Student: How does a binder grip a site where exposed strands mix greasy methionine, leucine and valine with polar and charged side chains? The target is a bacterial DUF5666 domain-containing protein, and the binder is a nanobody.

Target: MFRRLSLLTTLCLLAAAGVARSTTVIPPSFEALVSSANTIFVGEVMNVRAEWDTTPSGRAIITLVTFRVEEVWKGNLGAVTQLEFLGGEIGELGMKVEGMPVFRLGQRDVLFVSDEVRTVSPLVGFMHGRMRVERDTVSGVDRVRTFDGRALGSVVQIGPQRATPSLASITPMRLSDLASAVRARAAAARQR

Starting nanobody: QVQLQESGGGLVQPGGSLRLSCAASGSVSLIKEIGWYRQPPGKQREWVATIFDNGFTLYADSVKGRFAISRDNAKNTVYLQMNDLKPEDTAVYYCNAQTKYGGSWGQGTQVTVSS

Structure prediction before any mutation:
Amino acid sequence: MFRRLSLLTTLCLLAAAGVARSTTVIPPSFEALVSSANTIFVGEVMNVRAEWDTTPSGRAIITLVTFRVEEVWKGNLGAVTQLEFLGGEIGELGMKVEGMPVFRLGQRDVLFVSDEVRTVSPLVGFMHGRMRVERDTVSGVDRVRTFDGRALGSVVQIGPQRATPSLASITPMRLSDLASAVRARAAAARQR
Amino acid sequence: QVQLQESGGGLVQPGGSLRLSCAASGSVSLIKEIGWYRQPPGKQREWVATIFDNGFTLYADSVKGRFAISRDNAKNTVYLQMNDLKPEDTAVYYCNAQTKYGGSWGQGTQVTVSS
């Protein structure tokens, strides 16, 4: 039968790190996102549910996000999958984790997921392992934005920030082009 | 490696019930989720229900309220209880187990809802 190993590890890490100013996350390059992820998929948020989870140091709030899987670019998934994030709200009580992504029903995302057991988030690079998918309602074309909503024109823009004019007429890249880039990079990584 | 064996299919009248079983063997500790899928005649395979390793369950809209997925950890078996069956539920039903190393499919079991 199944075991939930990730929950125990995540909660132990939180208990140890409760006072620190927090996690500083260097934005991974595109190559690092692809190589570090065990699974890369496009999903639509079907359910967001906060729960209490018990640790040796007390109770913590976790958020379970369930996705309908639209495409799998790396790894293996069924028609639905669930990711667990530390933090969330139950009633009037909340637990905020800096940099933790917030998901809403119907939102579509590209997710770079790691099996690394010691993180409080399943995403490679924390917030950077999530890219937003938005459909142009006129053309019907799906395009990609960064986790914080900026246009992503090409994969070379992923990673440590470059001095790029934000007022430029940058067209967000097509989701299909990102998929091709991911698949090509994942294939190249097997050359090691 | 995970091996899956479905059972419990058969012929049933509309409004009837069946319980499908999916027995898992091999590296069962690696399973993150087990899902039921079905392939109606002449159509693509479609998702029906999933149970995750944390016990959370999800259902396709077409079966909500009629189907229930559950598991028995002692037997490494996942069940699909199908109630109030309709002719459109006629399909070959497959279970699928997902691990980080890939998915495994069973061979399928036929469910036929007559008339």

Tutor: It has to cover the nonpolar patches without burying polar groups that lack partners. Every structure and outcome here is computed, with no experimental measurement behind it. Numbering runs sequentially along each chain, not by an antibody scheme.

Student: The first variant is K100Q/G102P, in the binder's CDR3. K100 rests against target D115, and G102 grazes target N76. Does the pair impair binding?

Tutor: Yes, predicted binding is impaired, and no reliable pose emerges. Losing a positive charge near D115 could matter, as could stiffening the loop with proline, but the two can't be separated. The starting design remains the running best.

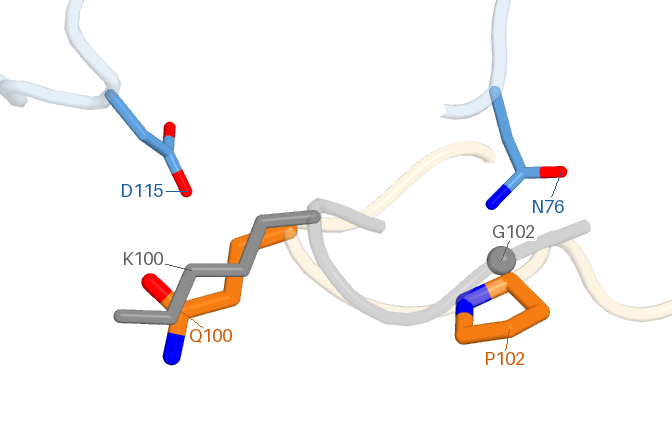
K100Q/G102P near target N76 and D115, with old side chains gray, new ones orange and target residues blue. Throughout, dashed lines are the polar contacts of just the one model drawn; the text goes by what most predictions agree on, which may be fewer bonds.

Student: In CDR2, binder F56 lies against target N47 and R49. How does F56S change affinity?

Tutor: It probably lowers it, and the model can't place the binder with confidence. A flat ring can cover amide and guanidinium groups, whereas serine is likely too small.

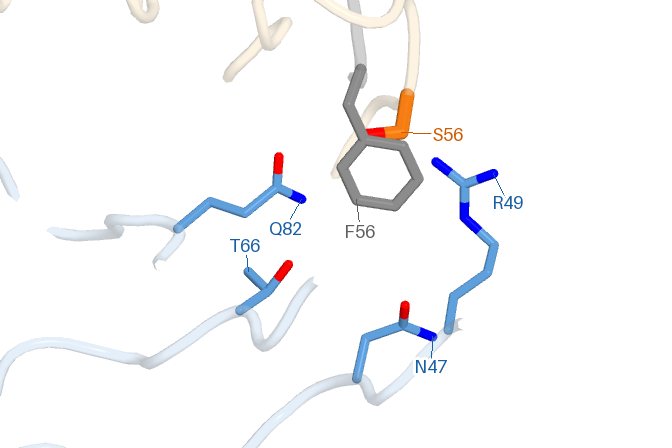
F56S with target N47, R49, T66 and Q82.

Student: Binder S29 and I31, in CDR1, make no lasting contact with the target. Should I expect S29I/I31F to leave binding intact, or change it?

Tutor: Change it, much for the worse, by prediction. No dependable pose is found, and the old contacts offer no explanation. The added bulk may reshape the loop.

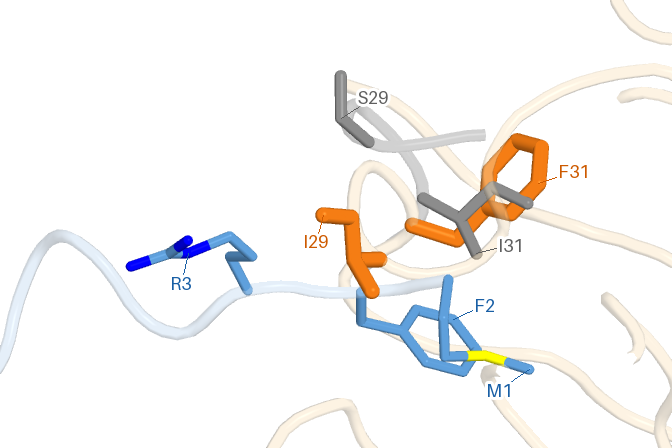
S29I/I31F laid onto the earlier pose, with target M1, F2 and R3.

Student: Binder L58, in CDR2, sits against target M46, T66 and V80. Can L58M be regarded as beneficial?

Tutor: Yes, the predicted benefit is large, and this becomes the running best. Methionine keeps M46 and T66 but no longer lists V80 among its neighbors, so added contact isn't the reason. Perhaps it fits this mostly nonpolar patch with less strain.

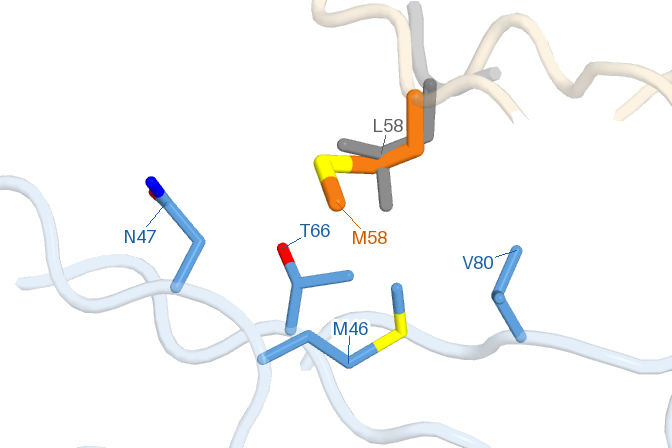
L58M with target M46, N47, T66 and V80.

Student: Now, with M58 in place, F52Y/G102K. Binder F52, in CDR2, covers target T66, V80, T81 and Q82, while G102 skims N76. Does this impair binding?

Tutor: Yes, severely in the prediction, which yields no trustworthy pose. One mutation adds a hydroxyl at the heart of the interface and the other a long charged chain at its edge. This variant alone can't apportion the blame.

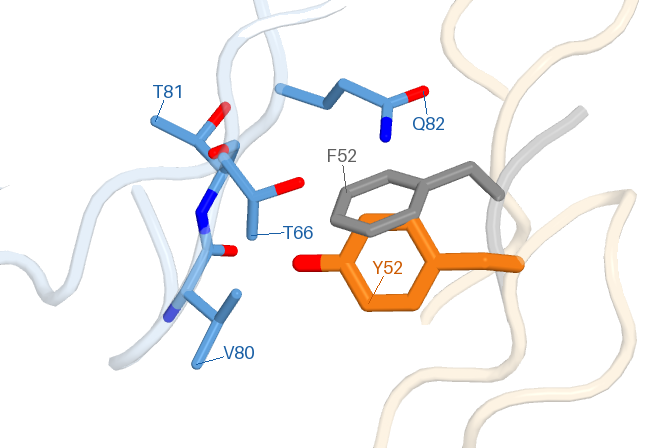
F52Y with target T66, V80, T81 and Q82.

Student: How does I31T change affinity, given that binder I31 has no steady target partner?

Tutor: It probably lowers it. Threonine finds no steady partner either, so contacts don't account for the drop. Isoleucine may help support CDR1.

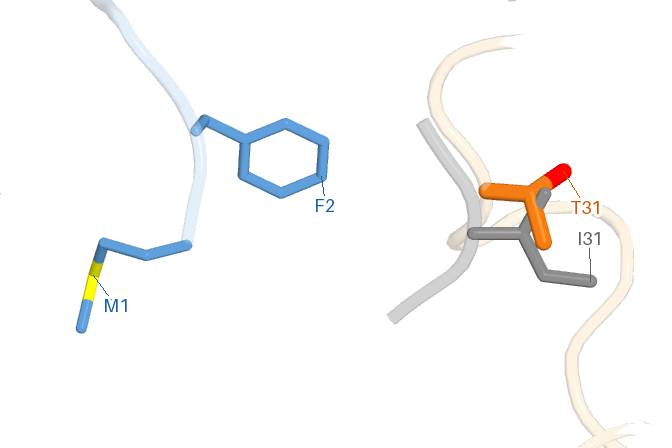
I31T with target M1 and F2.

Student: In the running best, binder F56 touches target N47, R49 and Q82, and G102 still grazes N76. Should I expect F56W/G102K to leave binding intact, or change it?

Tutor: Expect a large change for the worse, with the modelled placement becoming uncertain. Tryptophan may be too bulky here, but the lysine could equally be responsible.

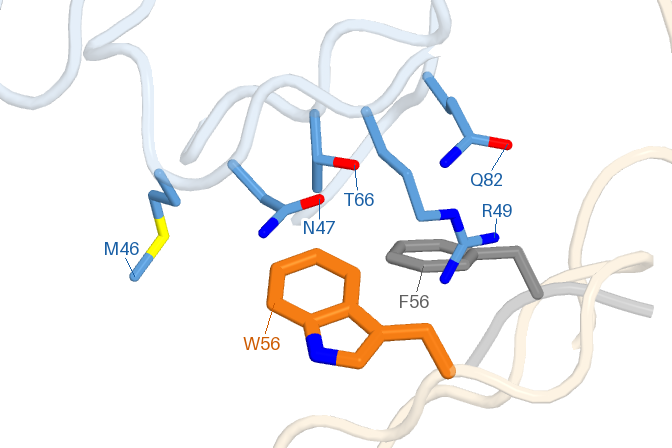
F56W with target M46, N47, R49, T66 and Q82.

Student: Take F52Y by itself, where the binder's ring covers target T66, V80, T81 and Q82. Can it be regarded as beneficial?

Tutor: No, it is predicted to be strongly detrimental, leaving no convincing pose. The hydroxyl alone is enough, perhaps because it lacks room or is buried without a hydrogen-bond partner. F52Y/G102K therefore tells us little about its lysine.

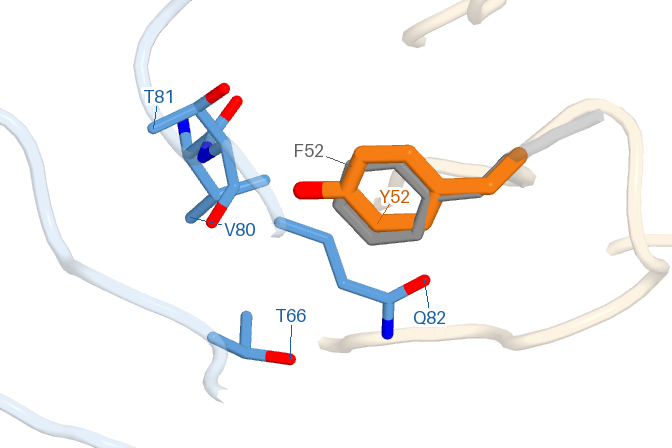
F52Y laid onto the earlier pose, with target T66, V80, T81 and Q82.

Student: Binder M58 leans on target M46 and T66. Does M58K impair binding?

Tutor: Yes, computed binding suffers badly, and the binder has no well-defined placement. Lysine is also long and flexible, so the likely trouble is its charge, which is costly to pull out of water onto this patch.

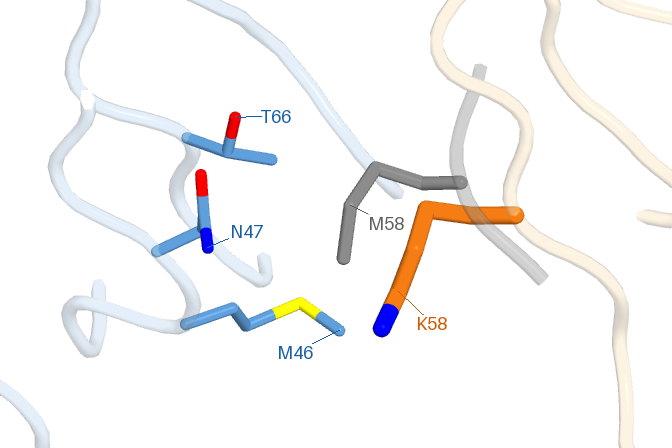
M58K with target M46, N47 and T66.

Student: Binder K32, in CDR1, forms a salt bridge with target D115. How does K32Y change affinity?

Tutor: It probably lowers it sharply, and no reliable complex is predicted. Tyrosine can't supply the positive charge, and its ring may also crowd the site.

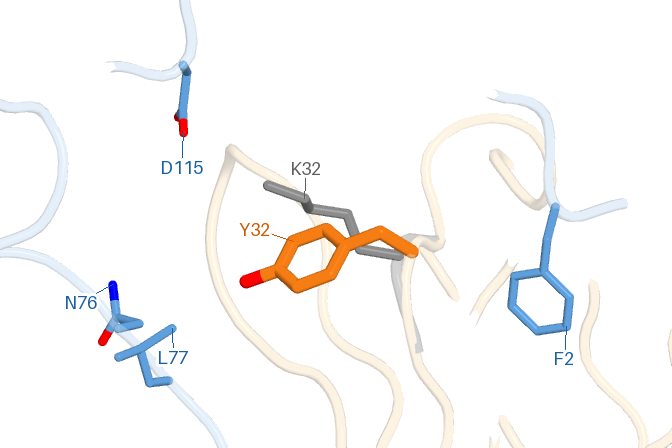
K32Y laid onto the earlier pose, with target F2, N76, L77 and D115.

Student: Neither binder S29 in CDR1 nor D53 in CDR2 stays in touch with the target. Should I expect S29D/D53E to leave binding intact, or change it?

Tutor: Leave it intact, as far as the prediction goes. Neither new residue engages the target, and both acids can presumably stay in water. The pair isn't carried forward.

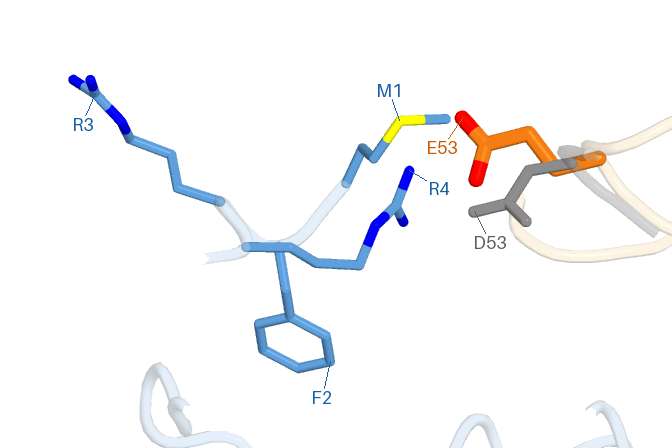
D53E with target M1, F2, R3 and R4.

Student: Binder E33, in CDR1, lightly brushes target G78 and V80, and N54, in CDR2, hydrogen-bonds to target Q82. Can E33D/N54D be regarded as beneficial?

Tutor: Yes, it is predicted to be beneficial, and both mutations join M58 in the running best. D33 only brushes V80. D54 forms a salt bridge with target R49, though it also approaches the like-charged E51. Elsewhere, binder F56 gains target T66, and K32 loses its bridge to D115. The new charge pair is a plausible cause, but neither mutation is tested alone. The lost bridge also suggests that K32Y's penalty involves more than charge.

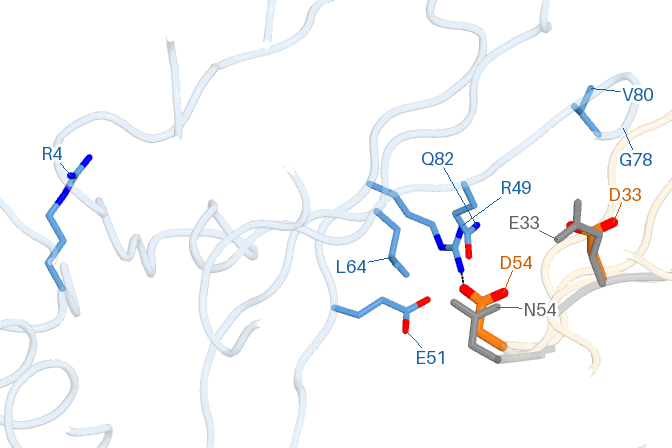
E33D/N54D with target residues including R49, E51, G78, V80 and Q82.

Student: On this background, binder F56 spans target N47, R49 and T66. Does F56S impair binding here?

Tutor: Yes, the predicted loss is large, and again the pose is uncertain. Having D54 beside R49 apparently doesn't make up for removing the ring.

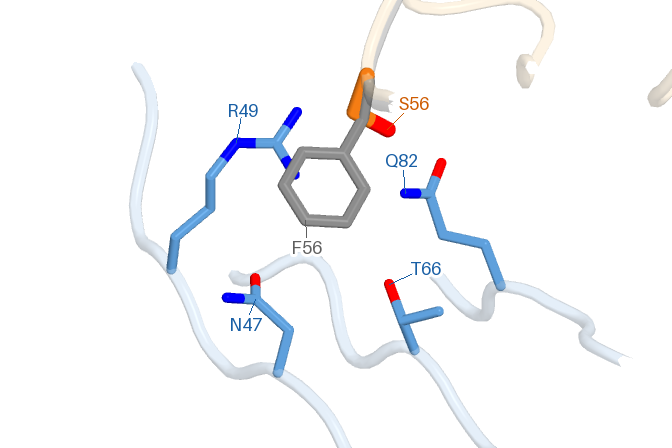
F56S laid onto the earlier pose, with target N47, R49, T66 and Q82.

Student: Binder F52 covers target T66, V80, T81 and Q82, and F56 covers N47, R49 and T66. How does F52L/F56L change affinity?

Tutor: It probably lowers it a great deal, and the model settles on no dependable arrangement. Leucine is greasy but lacks a broad, flat face, which may be what these strands need. Either mutation, or both, could be responsible.

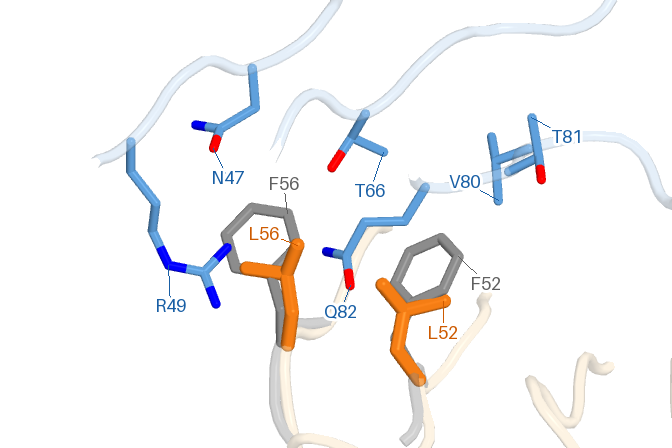
F52L/F56L laid onto the earlier pose, with target N47, R49, T66, V80, T81 and Q82.

Student: In the running best, binder M58 touches target M46, T66 and V80. Should I expect M58V to leave binding intact, or change it?

Tutor: Change it, for the better, according to the prediction, so V58 enters the running best. Valine retains only V80, and binder F56 loses T66, so the contacts don't explain the gain. A compact side chain that favors strand geometry may steady the binder. Leucine, methionine and valine all fare better than lysine, suggesting that being nonpolar matters more than reach.

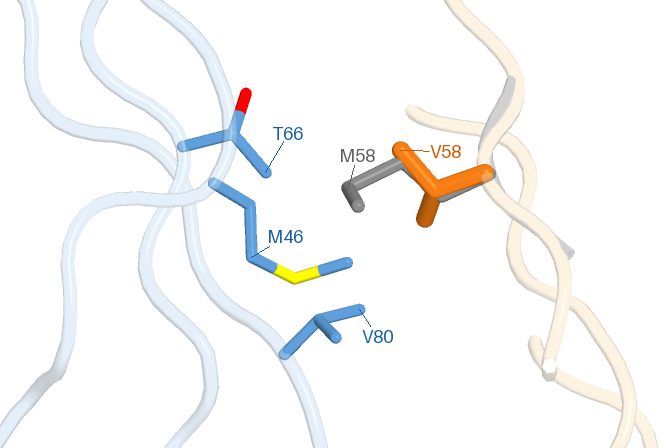
M58V with target M46, T66 and V80.

Student: Binder K100 rests against target D115. Can K100R be regarded as beneficial?

Tutor: No, it is computed to be inconsequential, and K100 stays. Arginine makes only glancing contact with D115, but it keeps the positive charge, which may be sufficient at this edge.

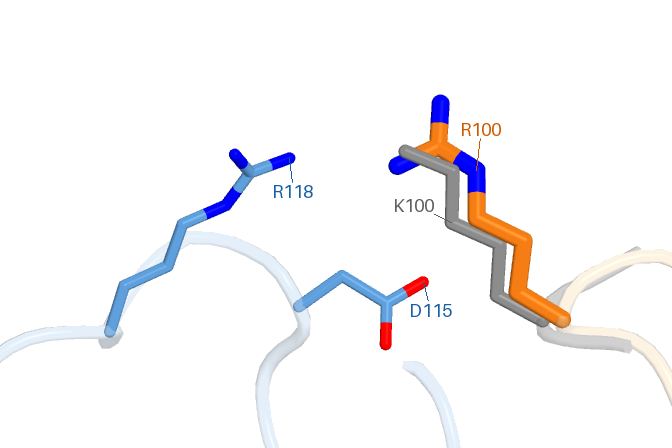
K100R with target D115 and R118.

Student: Binder F56 now lies against target N47 and R49. Does F56L alone impair binding?

Tutor: Yes, the modelled impairment is large. Leucine touches N47 and T66 but loses R49. Binder D54 picks up target L64 and V58 picks up M46, yet these don't compensate. Together with the serine variants, this suggests that an aromatic face against R49 is what counts, perhaps through a cation–π interaction.

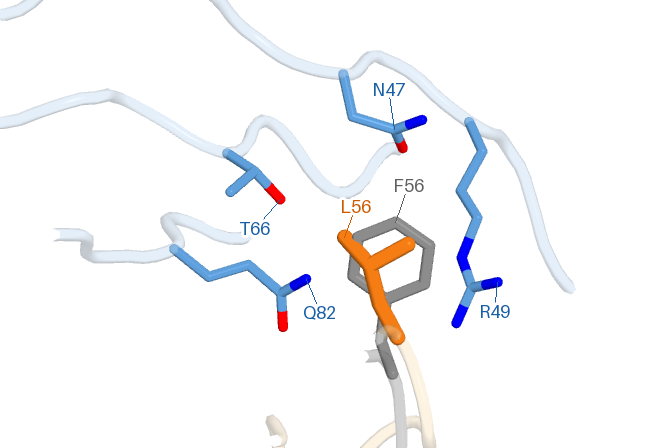
F56L with target N47, R49, T66 and Q82.

Student: Binder G102 just grazes target N76. How does G102T change affinity?

Tutor: It probably leaves it unchanged. Threonine also only grazes N76, so this position seems to accept a small side chain without profiting from it. The running best keeps glycine.

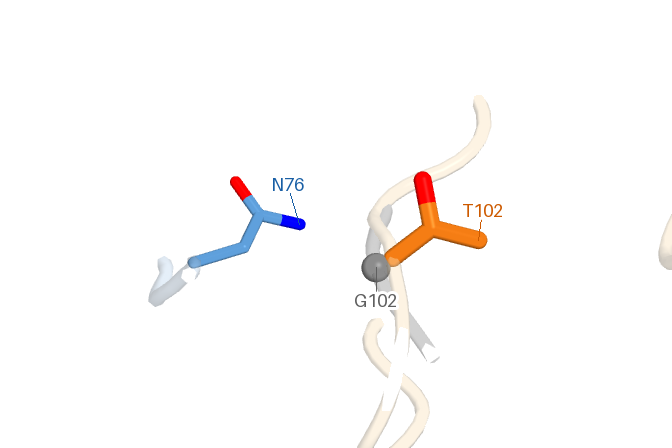
G102T with target N76, the old binder laid onto the new pose.

Student: Which design comes out best overall?

Tutor: The one carrying E33D/N54D/L58V relative to the start. Its predicted binding is far better, and its interface is modelled with confidence.

Final nanobody: QVQLQESGGGLVQPGGSLRLSCAASGSVSLIKDIGWYRQPPGKQREWVATIFDDGFTVYADSVKGRFAISRDNAKNTVYLQMNDLKPEDTAVYYCNAQTKYGGSWGQGTQVTVSS

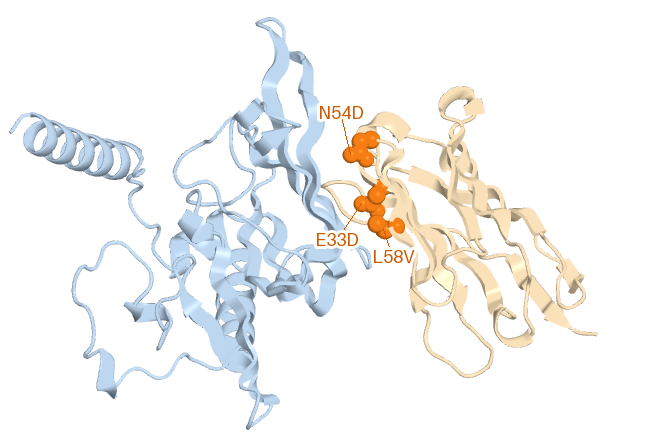
The final complex, with the target pale blue, the binder pale orange and side chains that differ from the start as orange spheres.

Student: So what does this target want from a binder?

Tutor: The predictions favor a CDR2 with two phenylalanines: F52 over target T66, V80, T81 and Q82, and F56 against target N47 and R49. They favor a nonpolar residue at binder position 58, with valine beside target V80 doing best. Binder D54 pairs with target R49 and hydrogen-bonds to Q82, though its benefit is seen only together with D33.

Around that core, binder Y37 hydrogen-bonds to the backbone of target A79, W47 covers A79 and V80, T50 meets V80, and Q98 lies against L77 and G78. None of these is varied, so their importance is inferred from the model alone. Near target D115, binder position 100 takes lysine or arginine about equally well.

The predictions disfavor tyrosine at binder position 52, serine or leucine at 56, and lysine at 58. They also favor leaving binder I31 and K32 alone, even though neither makes a steady target contact in the final model.